# Side-chain swaps in a nanobody against an A/B barrel protein

The target was a stress-response A/B barrel domain-containing protein from Actinomycetes.

Target sequence: MLEHYVLFAAAEGRDADLETALAEFTDAIAGDCAALHEISWGRNINPSGLQRGFGHGCLARLDDDGLSQYWDHPAHQRLLGQLDELCSERFAMDHHSGIATAATNLETPTTRSTR

Starting nanobody, numbered sequentially along the chain: QWQLVESGGGLVQAGGSLRLSCTASGFTVRNYAIGWYRQTAGNEREWVAWIYRSGSIYYADSVKGRFTISRDNAKNTVYLQMNSLKPEDTAVYYCAAKVFNRRIRKLYDYWGQGTPVTVSS

Structure prediction before any mutation:
């Protein structure tokens, strides 16, 4: 699995608009992108003071080679078109789920599993 | 019960063509994201071609310009036209659909039994 993180710093006065965009984005891409297994977004509730201005985040779990399909998805392209106005900064990080693949049994619901 | 049934696989010479079909029952293909992945002998899975709910289309870089995905809503069928086939295209091809249940916020995958394709040099 590829763990894809994006943190967002909303532009002044745009927190609610960013939240609307993220909600619409995640609703549109969930169940539509073949390479996508999980997606969530939320406010940064970290108490440590290390937020560095990033008030929101989005986490997607993808197939190891799934980033291009995710990136090219129409809902993602629409979000990208909005983010320059809605955000002052963005930060992205990707890593593989090697430890999670080896140590954690993540539930992936299927109607018929043929692994 | 939702089912996907693939057909059209077989043996073909390099440079040849095949058309795969995926017929759905229990749901309407127009309403769901649907497409094809393949799995090679090394167990590498690759999403080959995919139709989003909007009708927009994704192709893997390895097949762009050679493969065409299409949907016939009247026949509830998705096709993969594979042209200019290469030995590297040898795999079992699976039709798959992805569903998001918004009520419980869970993602589900459905897929068929697969149809083998062998491209000989």

All structures and outcomes here were predicted rather than measured, and real binding may differ.

## Design 1: Y to N at position 110

The binder's Y110, in CDR3, had no steady contact with the target. Once the swap was introduced, the nanobody became a far weaker predicted binder than its parent, the starting sequence. It could not be placed reliably on the target. The contacts did not explain this, though the ring may have supported the CDR3 loop.

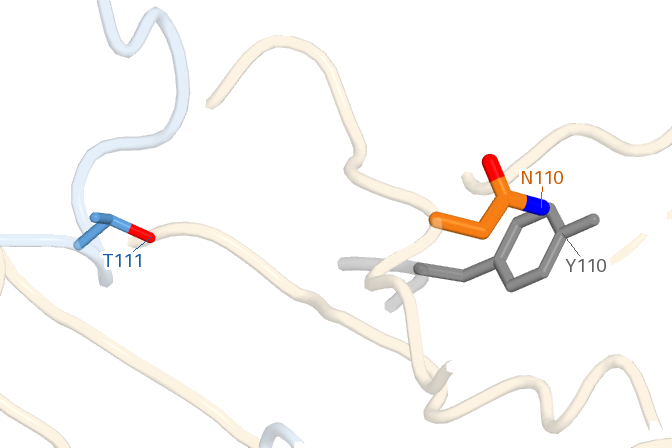
Y to N at position 110 near target T111, with the old side chain gray, the new one orange and the target blue. The close-ups each come from a single predicted structure, whose polar contacts are dashed; the discussion ignores those that don't recur across predictions.

## Design 2: A to G at position 33, V to S at position 99

In CDR1, A33 rested against target D32, while V99 in CDR3 only grazed target G31. Predicted affinity for the double swap fell below the parent's. The binding pose was uncertain, and the loss could not be assigned to either swap from this design alone.

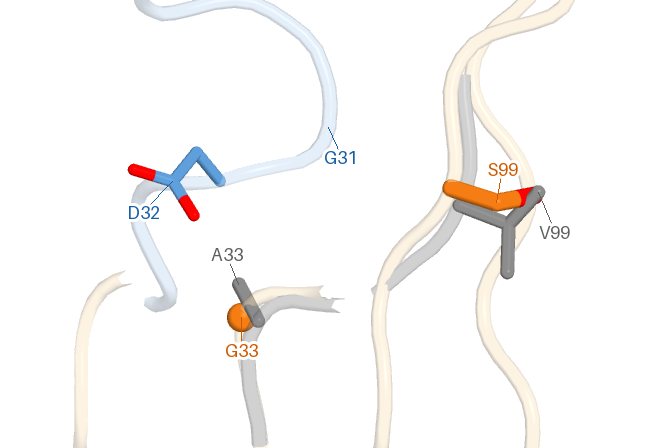
A to G at position 33 and V to S at position 99, with target G31 and D32.

## Design 3: A to H at position 33

The methyl group of A33, lying against the target's loop residue D32, gave way to an imidazole ring. Carrying this swap, the binder formed a far weaker modelled interaction than the parent. No dependable pose emerged, possibly because histidine needed more room than the loop allowed.

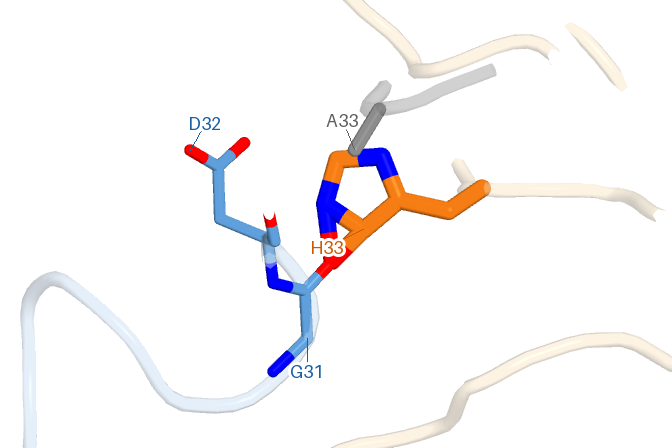
A to H at position 33, with target G31 and D32.

## Design 4: Y to V at position 58

Y58 in CDR2 leaned on Q69, in a target helix. Under this swap, predicted binding was better, and the design became the parent.

V58 only brushed Q69, but the binder's framework W47 now packed against it. The binder's Y52 lost contact with target P74, and its E46 came near the like-charged target D65. The smaller side chain may have let the helix settle against W47.

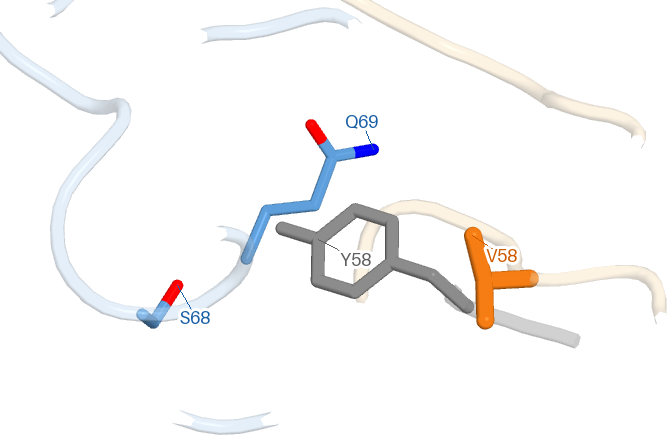
Y to V at position 58, with target S68 and Q69.

## Design 5: K to Q at position 98, V to G at position 99

K98 in CDR3 lay along target G31, C33 and A34 and hydrogen-bonded to the backbone of A34 and L36. Its neighbour V99 skimmed target G31. In this variant, the computed bond with the target was far weaker than in the parent.

No reliable pose was found. Glutamine lacked lysine's reach and charge, and glycine may have loosened CDR3, but the two effects could not be separated.

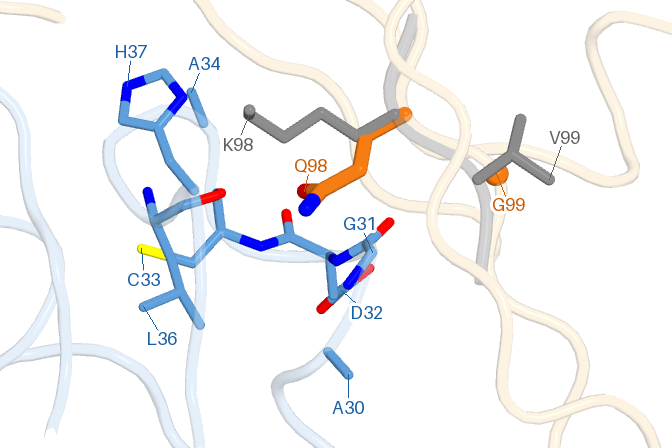
K to Q at position 98 and V to G at position 99, laid onto the parent's pose, with target A30 to A34, L36 and H37.

## Design 6: K to R at position 98, R to K at position 102

K98 contacted the target loop between G31 and L36, while R102, also in CDR3, lightly touched target D27. Once both swaps were introduced, the nanobody became a far weaker predicted binder.

Its placement was uncertain. Both positions stayed positive, so charge alone was apparently not enough. Arginine's broad tip may have fitted poorly at 98, although neither swap was tested alone.

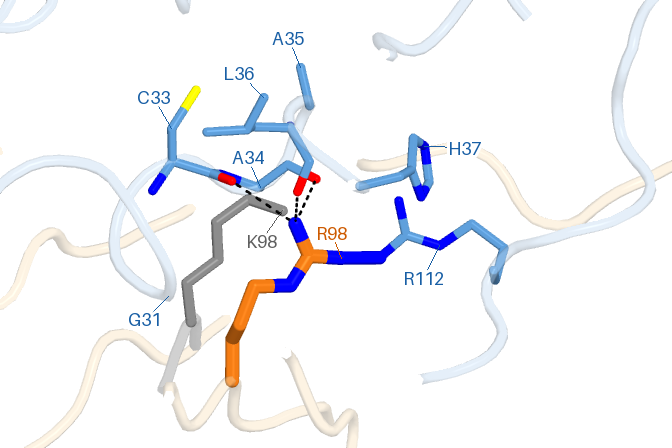
K to R at position 98, with target residues including G31, C33, A34, L36 and H37.

## Design 7: W to T at position 50

W50 in CDR2 hydrogen-bonded to the backbone of target D32 and pressed against A34. Predicted affinity with threonine dropped far below the parent's. The complex had no trustworthy pose, probably because threonine was too short to supply the indole's packing and hydrogen bond.

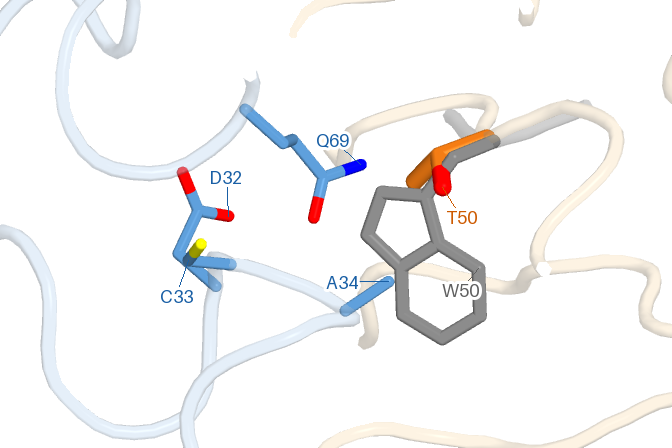
W to T at position 50, laid onto the parent's pose, with target D32, C33, A34 and Q69.

## Design 8: R to Y at position 53, K to Q at position 98

R53 in CDR2 formed a salt bridge with target D32 and hydrogen-bonded to the backbone of A28, A30 and G31. The binder's K98 held the adjoining stretch of loop. Carrying both swaps, the binder formed a far weaker modelled interaction than the parent.

No new contacts could be read with confidence. Two positively charged hydrogen-bond donors had gone together, and either loss might have been enough.

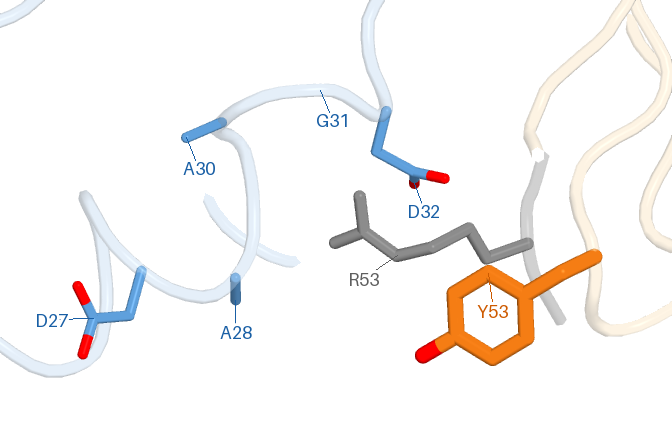
R to Y at position 53, laid onto the parent's pose, with target D27, A28 and A30 to D32.

## Design 9: V to A at position 58

The parent's V58 made only glancing contact with target Q69. Under this swap, predicted binding was worse.

A58 had no steady target contact. The binder's E46 no longer sat near target D65, but removing that like-charge pairing brought no net gain. With valine ahead of both tyrosine and alanine, the position seemed to suit a medium-sized side chain.

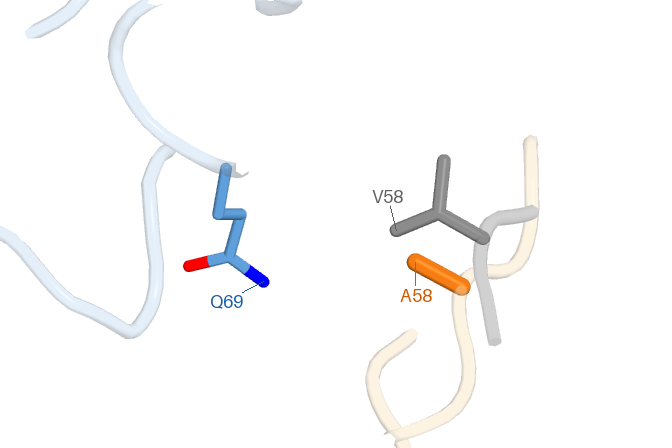
V to A at position 58, with target Q69.

## Design 10: V to S at position 99

V99, which just reached target G31, was this time changed alone. In the serine variant, the computed bond with the target was stronger than in the parent, and the swap was carried forward alongside V58.

S99 touched G31 just as lightly, so the contacts did not explain the gain. The result pointed to the glycine at 33 as the likelier cause of the loss in design 2.

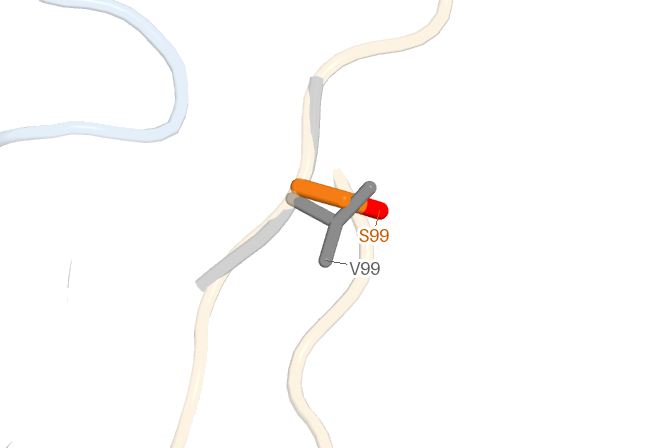
V to S at position 99, with no target residue close enough to be drawn.

## Design 11: S to F at position 99

The small, polar S99, grazing target G31, was replaced by an aromatic residue. Once the swap was introduced, the nanobody was predicted to bind about as tightly as the parent, which was kept. F99 also only skimmed G31, suggesting that this side chain faced away from the interface and had room to spare.

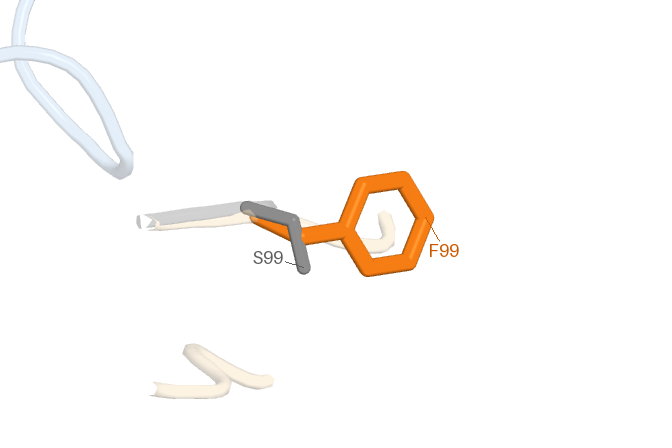
S to F at position 99, with no target residue close enough to be drawn.

## Design 12: R to W at position 53

R53 held target D32 through packing, a salt bridge and a hydrogen bond from its own backbone, and also bonded to the nearby target backbone. Predicted affinity with tryptophan was greatly diminished from the parent's.

No convincing pose remained. Like tyrosine, tryptophan offered bulk, but presumably could not replace a charged guanidinium group able to reach several oxygens at once.

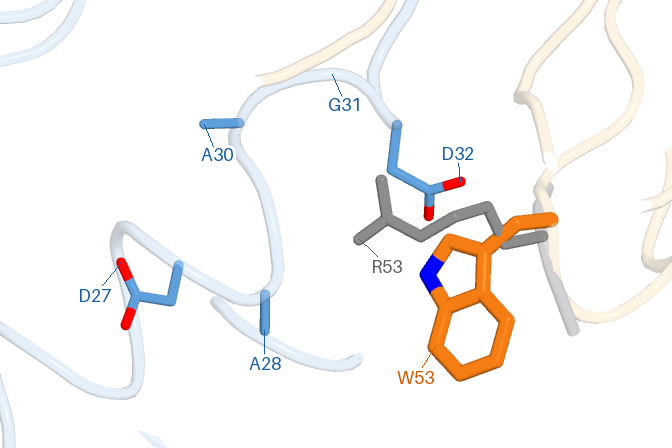
R to W at position 53, with target D27, A28 and A30 to D32.

## Design 13: A to G at position 33

A33 still sat against target D32 in a parent that now held V58 and S99. Carrying glycine, the binder formed a far weaker modelled interaction than that parent.

The pose was unresolved. Removing the methyl group may have left a gap or made the backbone too flexible. Together with the histidine result, this suggested a site sized for alanine.

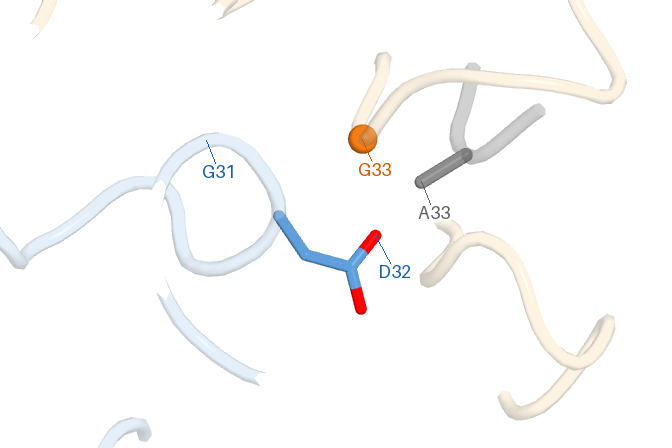
A to G at position 33, with target G31 and D32.

## Design 14: W to M at position 50, Y to K at position 52

W50 engaged target D32 and A34, and in this parent its CDR2 neighbour Y52 lay against target D32, H73 and P74. Under the two swaps, predicted binding was far worse.

The binder could not be positioned with confidence. Flexible chains probably matched this surface less well than rigid rings, though each swap's share was unknown.

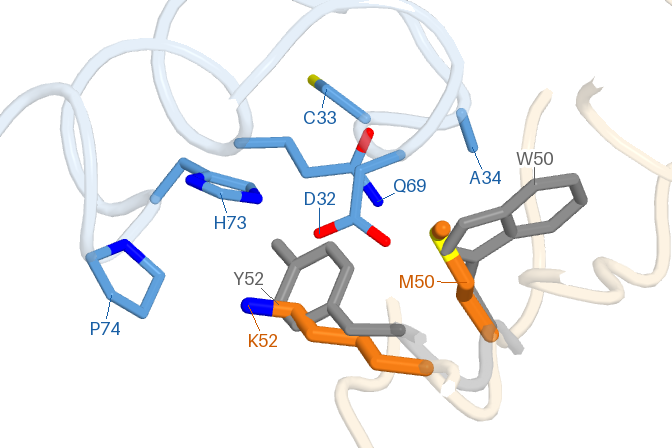
W to M at position 50 and Y to K at position 52, laid onto the parent's pose, with target residues including D32, A34, H73 and P74.

## Design 15: F to W at position 100, D to T at position 109

In CDR3, F100 rested on target A30, and D109 hydrogen-bonded to H37 in a target strand. In this variant, the computed bond with the target was stronger than in the parent, and both swaps were carried forward.

W100 covered A30 and the target's helical T26 and D27, and hydrogen-bonded to D27. T109 only brushed H37, which now bonded to the binder's K98. In the framework, E44 gained a hydrogen bond to the backbone of target M1, and W47 packed against target A34. The binder's R105 lost its salt bridge with D27. The indole's larger face and NH donor were a plausible source of the gain, but neither swap was isolated.

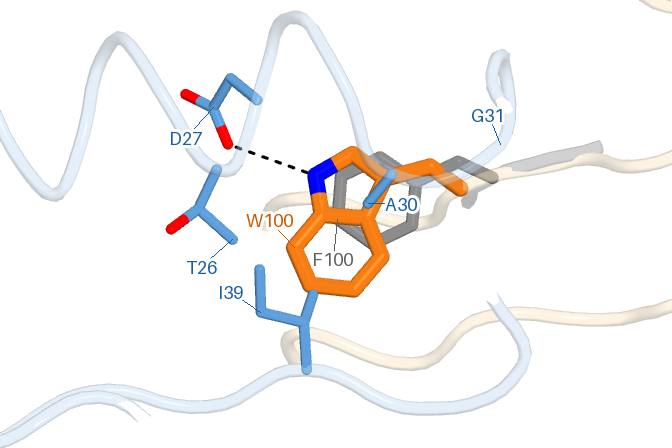
F to W at position 100, with target T26, D27, A30, G31 and I39.

## Design 16: Y to A at position 52

Y52 lay against target D32 and H73. Once alanine was introduced, the nanobody became a weaker predicted binder.

A52 scarcely reached D32. The binder's V58 gained packing against target Q69, but its K98 lost the bond to H37 and its L107 lost contact with A30. The ring probably helped to seat the whole binder.

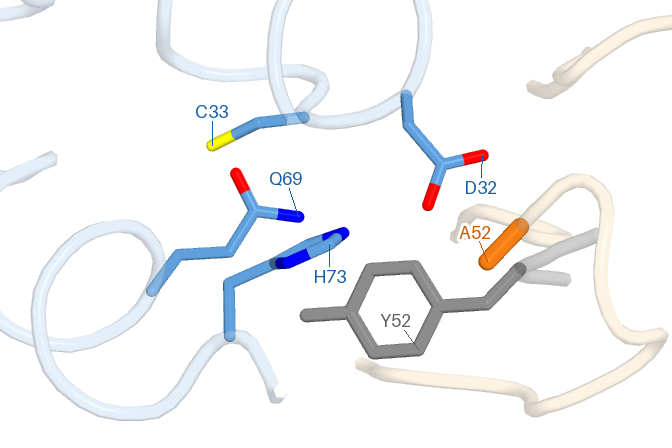
Y to A at position 52, with target D32, C33, Q69 and H73.

## The final design

Design 15 was the best overall, with far better predicted binding than the start and a confidently modelled interface. It carried Y to V at position 58, V to S at position 99, F to W at position 100 and D to T at position 109.

Final sequence: QWQLVESGGGLVQAGGSLRLSCTASGFTVRNYAIGWYRQTAGNEREWVAWIYRSGSIVYADSVKGRFTISRDNAKNTVYLQMNSLKPEDTAVYYCAAKSWNRRIRKLYTYWGQGTPVTVSS

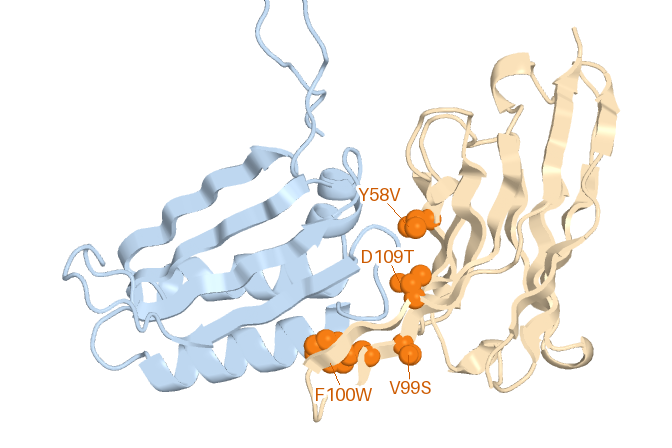
The final complex, with the target pale blue, the binder pale orange and the side chains that differ from the start as orange spheres.

## What this target wanted from a binder

The predictions favoured a close fit around the target loop from A30 to L36, with hydrogen bonds to its backbone. On the binder, that meant arginine at 53 to pair with target D32, tryptophan at 50 to pack and donate a hydrogen bond, alanine at 33 and an aromatic ring at 52. Lysine at 98 also appeared central, although it was only changed alongside other residues.

Around this core, the predictions favoured medium-sized valine at 58, and tryptophan at 100 together with threonine at 109. Position 99 accepted serine and phenylalanine about equally.

They argued against enlarging or shrinking A33, putting a ring in place of R53, removing the rings at 50 or 52, and treating lysine and arginine as interchangeable. They also favoured keeping the binder's Y110, even though it made no steady contact with the target.